# Substitutions in a minibinder against a head-to-tail stopper

The target was the head-to-tail stopper from Micrococcales.

Target sequence: MSELDDFYVHTVTVETLTGTDGYGRELFAAPVILTPPDTGVFVEQKRRMVRDANGAEVISESTVYGRPEAADLFLPGSRVTYRGATSHVLTVALNDSGDLELPDHIQVALT

Starting binder sequence: HRSYDLLIELVPAEIDGERVPLARVRIRDEDGNRSVIVFRWFEDFLDFLEGLARTANRRFVRHLN

A model of the two together, with the target as the first chain:
Amino acid sequence: MSELDDFYVHTVTVETLTGTDGYGRELFAAPVILTPPDTGVFVEQKRRMVRDANGAEVISESTVYGRPEAADLFLPGSRVTYRGATSHVLTVALNDSGDLELPDHIQVALT
Amino acid sequence: HRSYDLLIELVPAEIDGERVPLARVRIRDEDGNRSVIVFRWFEDFLDFLEGLARTANRRFVRHLN
Repeated sequence: MSELDDFYVHTVTVETLTGTDGYGRELFAAPVILTPPDTGVFVEQKRRMVRDANGAEVISESTVYGRPEAADLFLPGSRVTYRGATSHVLTVALNDSGDLELPDHIQVALT
Repeated sequence: HRSYDLLIELVPAEIDGERVPLARVRIRDEDGNRSVIVFRWFEDFLDFLEGLARTANRRFVRHLN
């Protein structure tokens, strides 16, 4: 149980990017609904500059915060739907608090 | 090294029809000084907590909810 759990009041649908076909089309896993109270997330709609895997600066329009066990759902390129709007994952980061008593979480930057 | 008592509270808010709970942090240092910070952005709240922990403040987090 995390002290952050009370903040996770938002629902998203995630379609994890699983690969591409022989024509370059992106393939996505079946939708997974993440919803309060057990699997909810916190969506923050704030423009941020982030760096992608190539080091290029890109603009993220929103960020998803959530429980660490959801990290594997948010592979870069995955689709995330929030309140009817669909975005793609730019980056996913795990909280690196180490031996601190601070709650672990993921931080997912969306287009 | 320094120590702090932290109390994290959830401030219910609604922005553009969306629930946006804000973090309010009440801080008491070893000298009894008190501070209150309300974070508009969850990112800033998390950055604050990380910054506090990195200055060797290994204090517990308490909340009233």

All structures and binding effects described here were computed, not measured.

## Mutant 1

Combining L to V at position 22 with F to L at position 42 was predicted to reduce affinity greatly. Binder L22 had only grazed target F7, whereas binder F42, on the helix, had packed against target L4, F7, F42 and Y65. The mutant could not be placed reliably on the target. Loss of the aromatic ring was a plausible cause, but the two effects could not be separated.

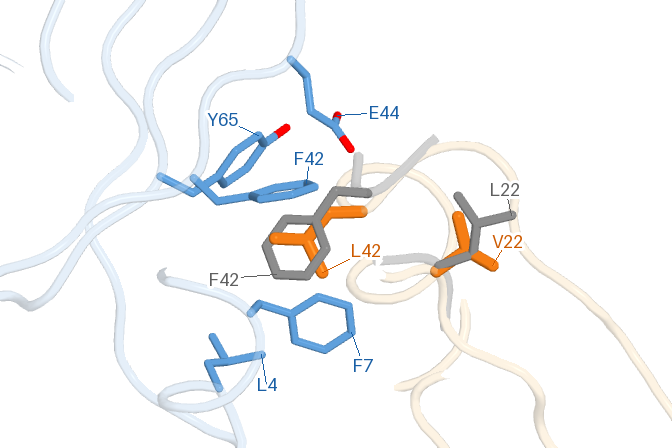
F to L at position 42 and L to V at position 22, with old side chains gray, new ones orange, and target L4, F7, F42, E44 and Y65 blue. Only one of the repeated predictions is pictured each time, with dashes for its possible hydrogen bonds; a bond that most other predictions lack is treated as absent in the text.

## Mutant 2

The computed verdict on L to D at position 46 was sharply reduced binding. This helix leucine had rested against target L4, Y65 and H105, and aspartate gave no dependable complex. Burying a charge on that largely nonpolar patch was probably too costly. The starting design was retained.

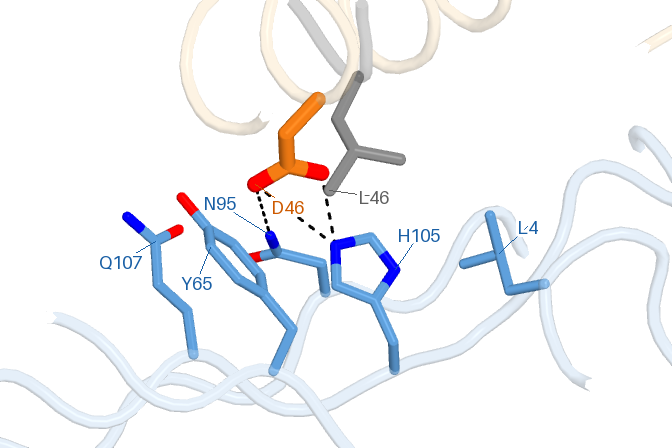
L to D at position 46, with target L4, Y65 and H105.

## Mutant 3

With L to P at position 10, predicted binding came out stronger than for the starting design. Like leucine, this first-strand proline lay against target D6 and F7. Elsewhere, binder I8 reached target F7 and binder V20 reached target F42, while binder F42 lost target L4. The compact ring may have let the strands settle closer. This became the best design so far.

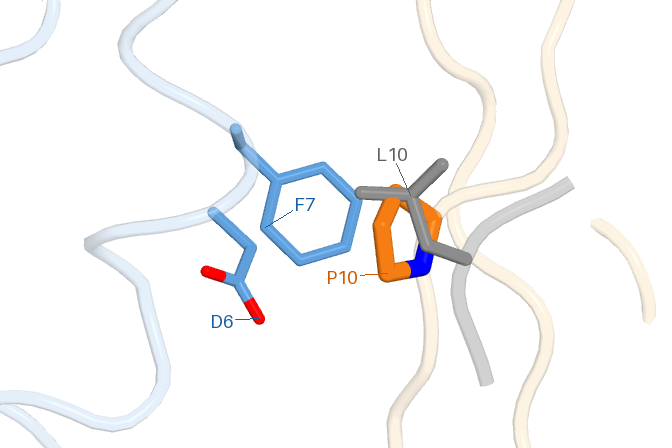
L to P at position 10, with target D6 and F7.

## Mutant 4

For L to P at position 22, modelled affinity was far lower than for the best design so far. Both residues merely brushed target F7, but the binder now sat differently on the target. Proline restricts the backbone and lacks an amide hydrogen, so it may have distorted the second strand.

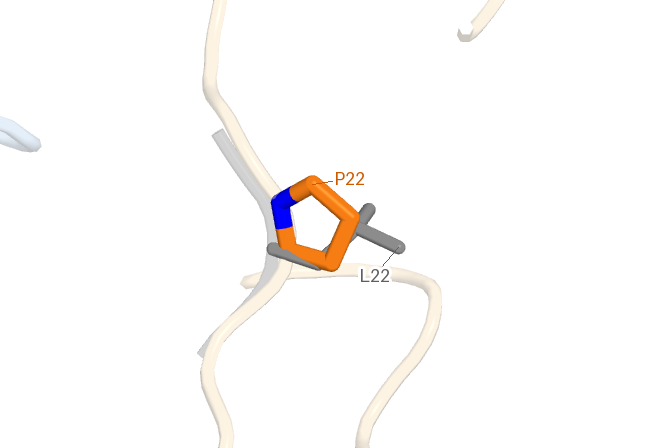
L to P at position 22, with the old binder laid onto the new pose.

## Mutant 5

Predicted binding after R to N at position 19 was essentially unchanged. This second-strand residue lost its packing against target V9 but kept a backbone hydrogen bond to target H10, suggesting that the long side chain added little. Binder R19 stayed.

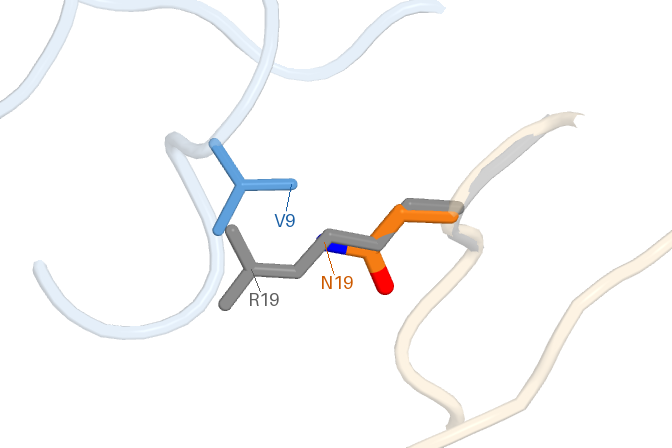
R to N at position 19, with target V9.

## Mutant 6

D to E at position 44 was computed to be affinity-preserving. The helix aspartate had only skimmed target K46, and the longer glutamate found no lasting partner. The substitution was not carried forward.

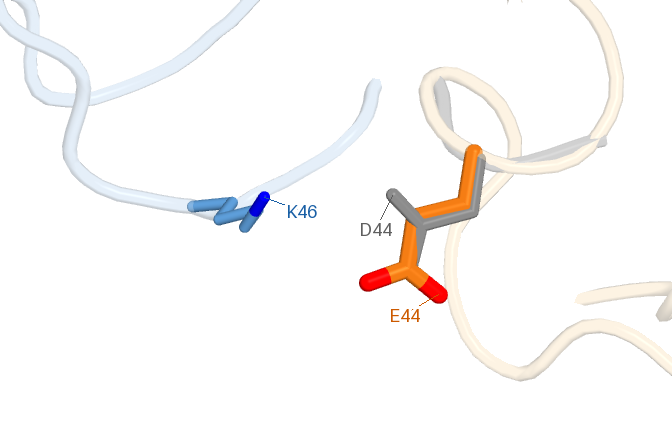
D to E at position 44, with target K46.

## Mutant 7

P to D at position 10 with D to Q at position 44 was modelled as a strongly affinity-reducing change. Binder D10 still touched target F7 but put a negative charge beside target D6, while binder Q44 made no stable contact. Binder E18 also lost its packing against target Y82, and binder R19 its backbone hydrogen bond to target H10. Charge repulsion was a likely contributor, though neither substitution was tested alone.

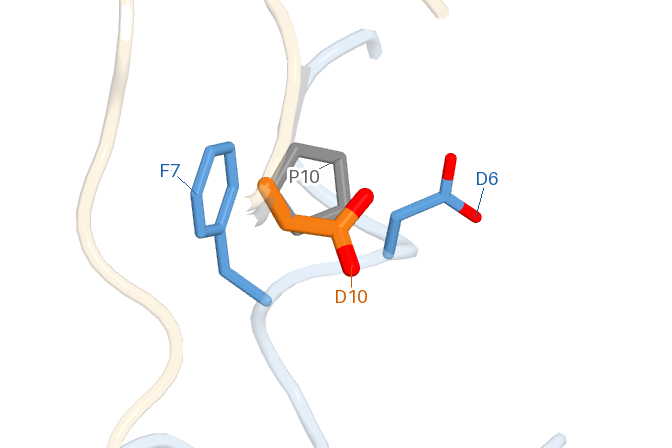
P to D at position 10, with target D6 and F7.

## Mutant 8

The predicted verdict on H to R at position 63 was roughly unchanged binding. The loop histidine had no steady partner, whereas arginine formed a hydrogen bond to the backbone of target S2, lay against target E3 and made a salt bridge with target D6. Binder V61 gained target E3, and binder F60 lost target L102. Exposed polar contacts compete with water, which may explain the lack of benefit. Binder H63 stayed.

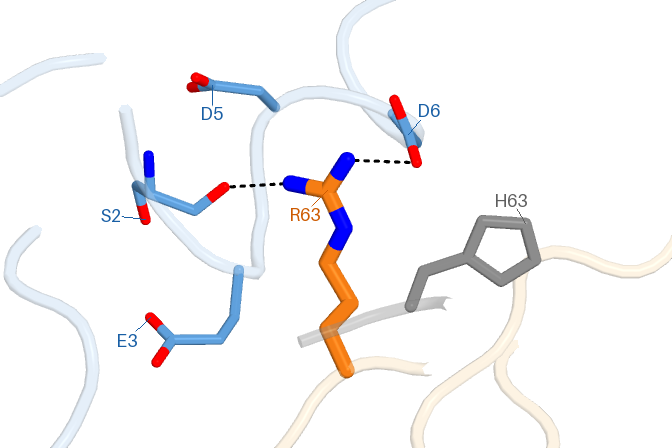
H to R at position 63, with target S2, E3, D5 and D6.

## Mutant 9

With P to I at position 21, computed binding came out about equal to that of the best design so far. This second-strand residue kept target F7 and F42 but lost target V9. Binder I8 and R58 gained packing against target E3 and E101, respectively, while binder E18 lost contacts with target Y82 and R83. Gains and losses may have balanced, and the mutant was set aside.

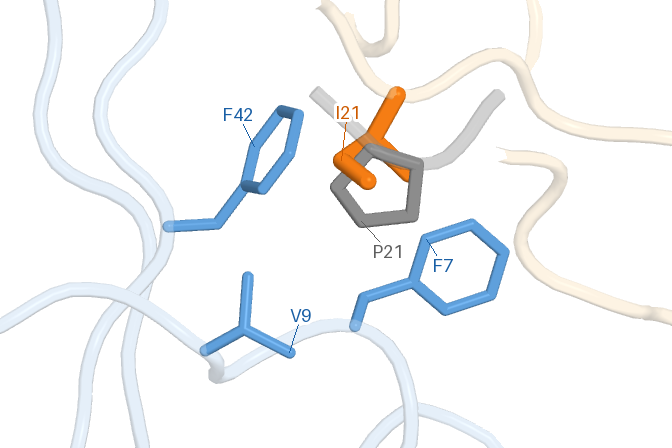
P to I at position 21, with target F7, V9 and F42.

## Mutant 10

For F to A at position 42 with F to V at position 45, predicted affinity was far lower. Binder F42 had covered target F7, F42 and Y65, and binder F45 had met target L4. With both helix residues shortened, no trustworthy bound arrangement emerged, probably because too much nonpolar surface was gone.

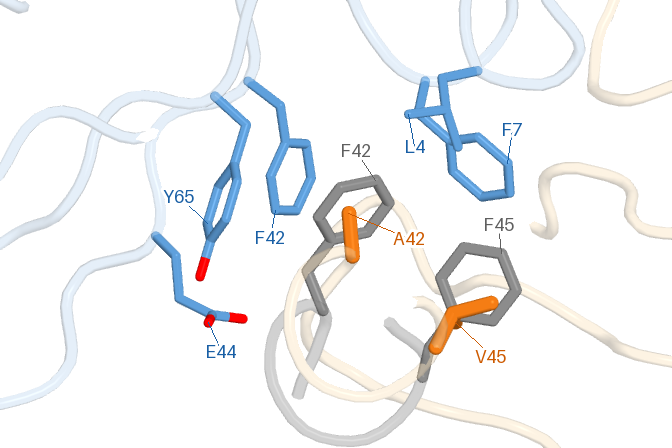
F to A at position 42 and F to V at position 45, laid onto the earlier design's pose, with target L4, F7, F42 and Y65.

## Mutant 11

Modelled binding after P to W at position 10 and E to Y at position 18 was greatly reduced. Binder W10 still met target D6 and F7. On the second strand, binder E18 had formed hydrogen bonds to target Q45 and Y82 and a salt bridge with target R83. Tyrosine engaged only that arginine, through packing and a hydrogen bond. Binder F45 also shifted from target L4 to F7. Tryptophan's bulk, the lost charge or both could have been responsible.

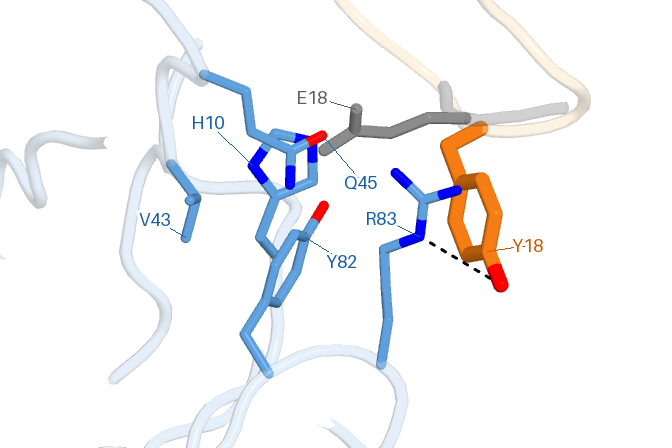
E to Y at position 18, with target Q45, Y82 and R83.

## Mutant 12

P to I at position 21 with E to S at position 43 was computed to be affinity-enhancing. On the helix, binder E43 had formed salt bridges with target K46 and R48 but sat near the like-charged target E44. Serine gave up the bridges, kept the backbone hydrogen bond to target E44 and added another hydrogen bond to it.

Binder I21 touched target V9 and F42 but no longer F7. Binder F45 gained target F7, binder I8 gained target E3, and binder E18 lost contacts with target Y82 and R83. Because isoleucine alone had been neutral, the gain probably depended on serine replacing a repulsion with a hydrogen bond. Both substitutions were carried forward.

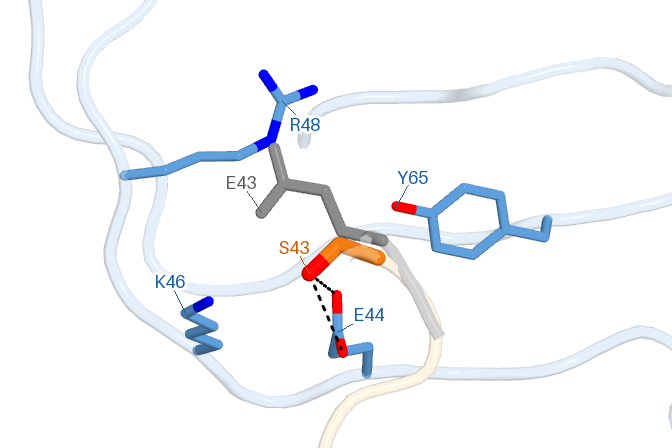
E to S at position 43, with target E44, K46, R48 and Y65.

## Mutant 13

I to L at position 8 was predicted to be an affinity-neutral change. This first-strand residue kept target F7 and let go of target E3, suggesting that the latter contact mattered little. Isoleucine was retained.

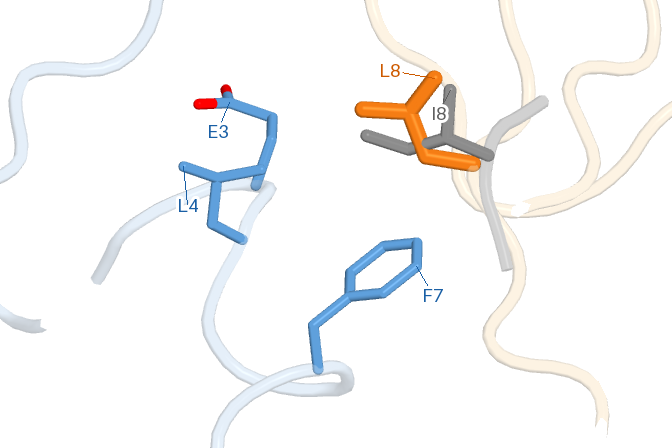
I to L at position 8, with target E3, L4 and F7.

## Mutant 14

The modelled verdict on I to F at position 21 with F to M at position 42 was reduced binding. Both positions kept their partners, and binder A53 even gained target L100, so the contacts did not explain the decline. Flexible methionine may have fitted target F7, F42 and Y65 less snugly than a ring, or binder F21 may have been too bulky.

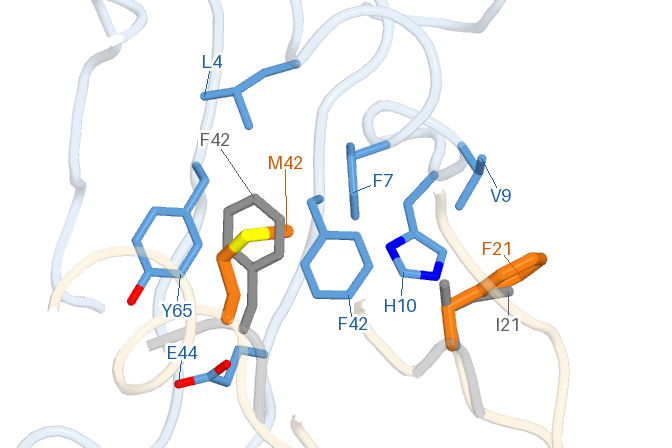
F to M at position 42 and I to F at position 21, with target F7, V9, F42 and Y65.

## Mutant 15

With I to T at position 21, predicted binding came out level with the best design so far. Threonine, branched like isoleucine but smaller and more polar, held target F42 and lost target V9, an apparently dispensable contact. Binder I21 stayed.

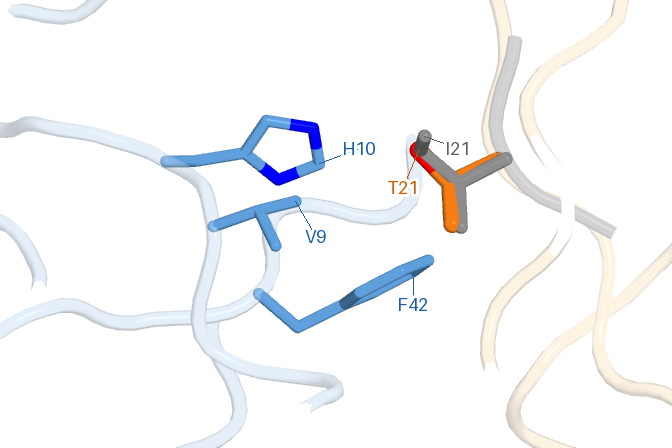
I to T at position 21, with target V9, H10 and F42.

## Mutant 16

For E to L at position 50, computed affinity was similar. Both side chains reached from the helix to target L102, so glutamate's nonpolar stem may already have supplied the useful packing. Glutamate was kept.

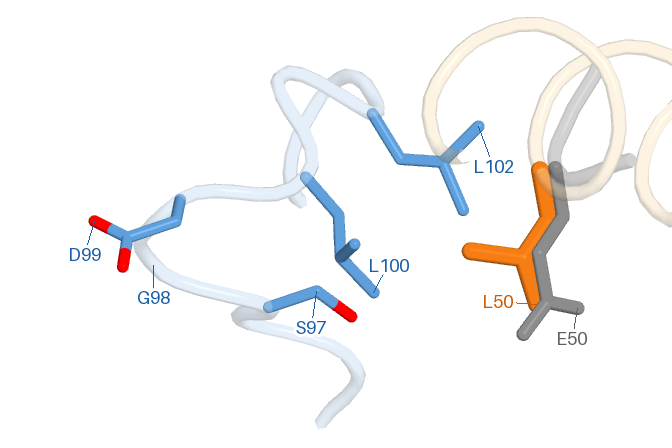
E to L at position 50, with target D99, L100 and L102.

## Mutant 17

Predicted binding after R to L at position 58 was improved. The fourth-strand arginine had lain against target E101 and formed a hydrogen bond to its backbone. Leucine only grazed target L102, but binder A53 gained target L100 and binder F60 gained target L102. The benefit may thus have been indirect, with other residues fitting this target loop more closely. This became the best design so far.

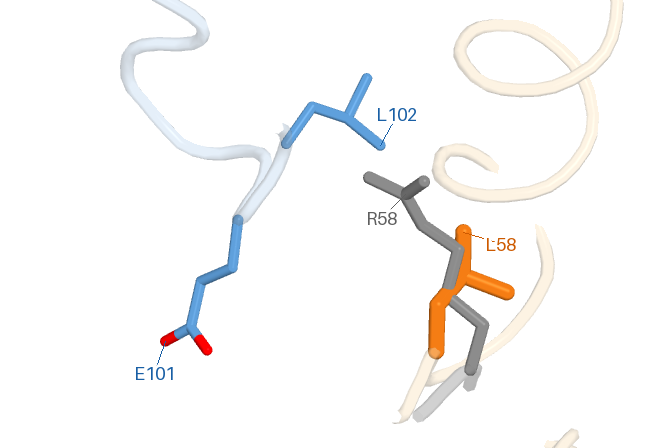
R to L at position 58, with target E101 and L102.

## Mutant 18

E to N at position 18 was modelled as affinity-preserving. By now binder E18 made only glancing contact with target Q45, and asparagine had no consistent partner, so there was apparently little to lose. The substitution was not adopted.

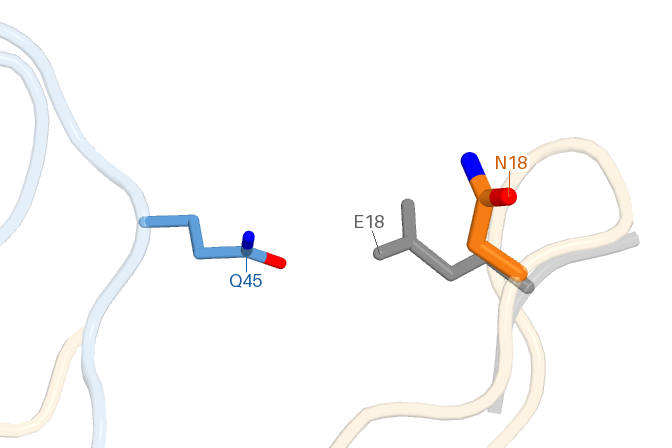
E to N at position 18, with target Q45.

## The final design and what the predictions favored

Mutant 17 was the best design overall, with far stronger predicted binding than the start. It carried L to P at position 10, P to I at position 21, E to S at position 43 and R to L at position 58.

Final binder sequence: HRSYDLLIEPVPAEIDGERVILARVRIRDEDGNRSVIVFRWFSDFLDFLEGLARTANLRFVRHLN

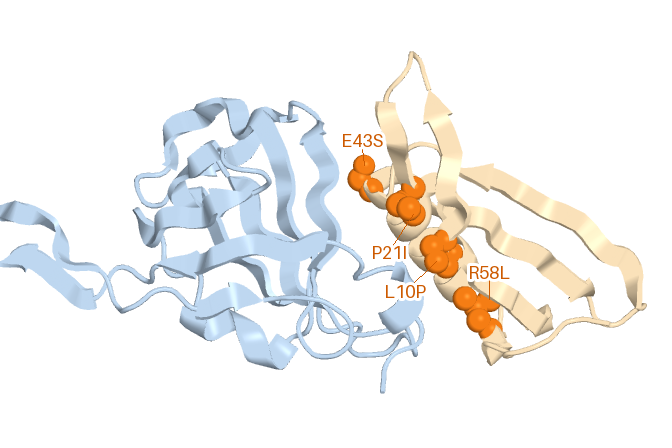
The whole final complex, with the target pale blue, the binder pale orange and side chains that differ from the start as orange spheres.

The predictions favored a nonpolar helix face, with aromatic binder F42 and F45 and aliphatic binder L46 covering target L4, F7, F42, Y65 and H105. Binder I8, P10 and A23 gathered around target F7, with compact proline the best residue tried at position 10. Position 21 tolerated proline, isoleucine or threonine.

Near target E44, which binder W41 also touched, the predictions leaned toward a small, neutral hydrogen-bond donor at position 43, even at the cost of salt bridges. They preferred leucine to arginine at position 58, beside the patch where binder E50, A53 and F60 met the target loop bearing L100 and L102. Extra polar contacts from position 63 brought no computed gain.

The predictions argued against aspartate at position 46 and proline at position 22. On the less certain evidence of paired substitutions, they also disfavored removing the rings at positions 42 and 45, or placing an acidic or very bulky residue at position 10.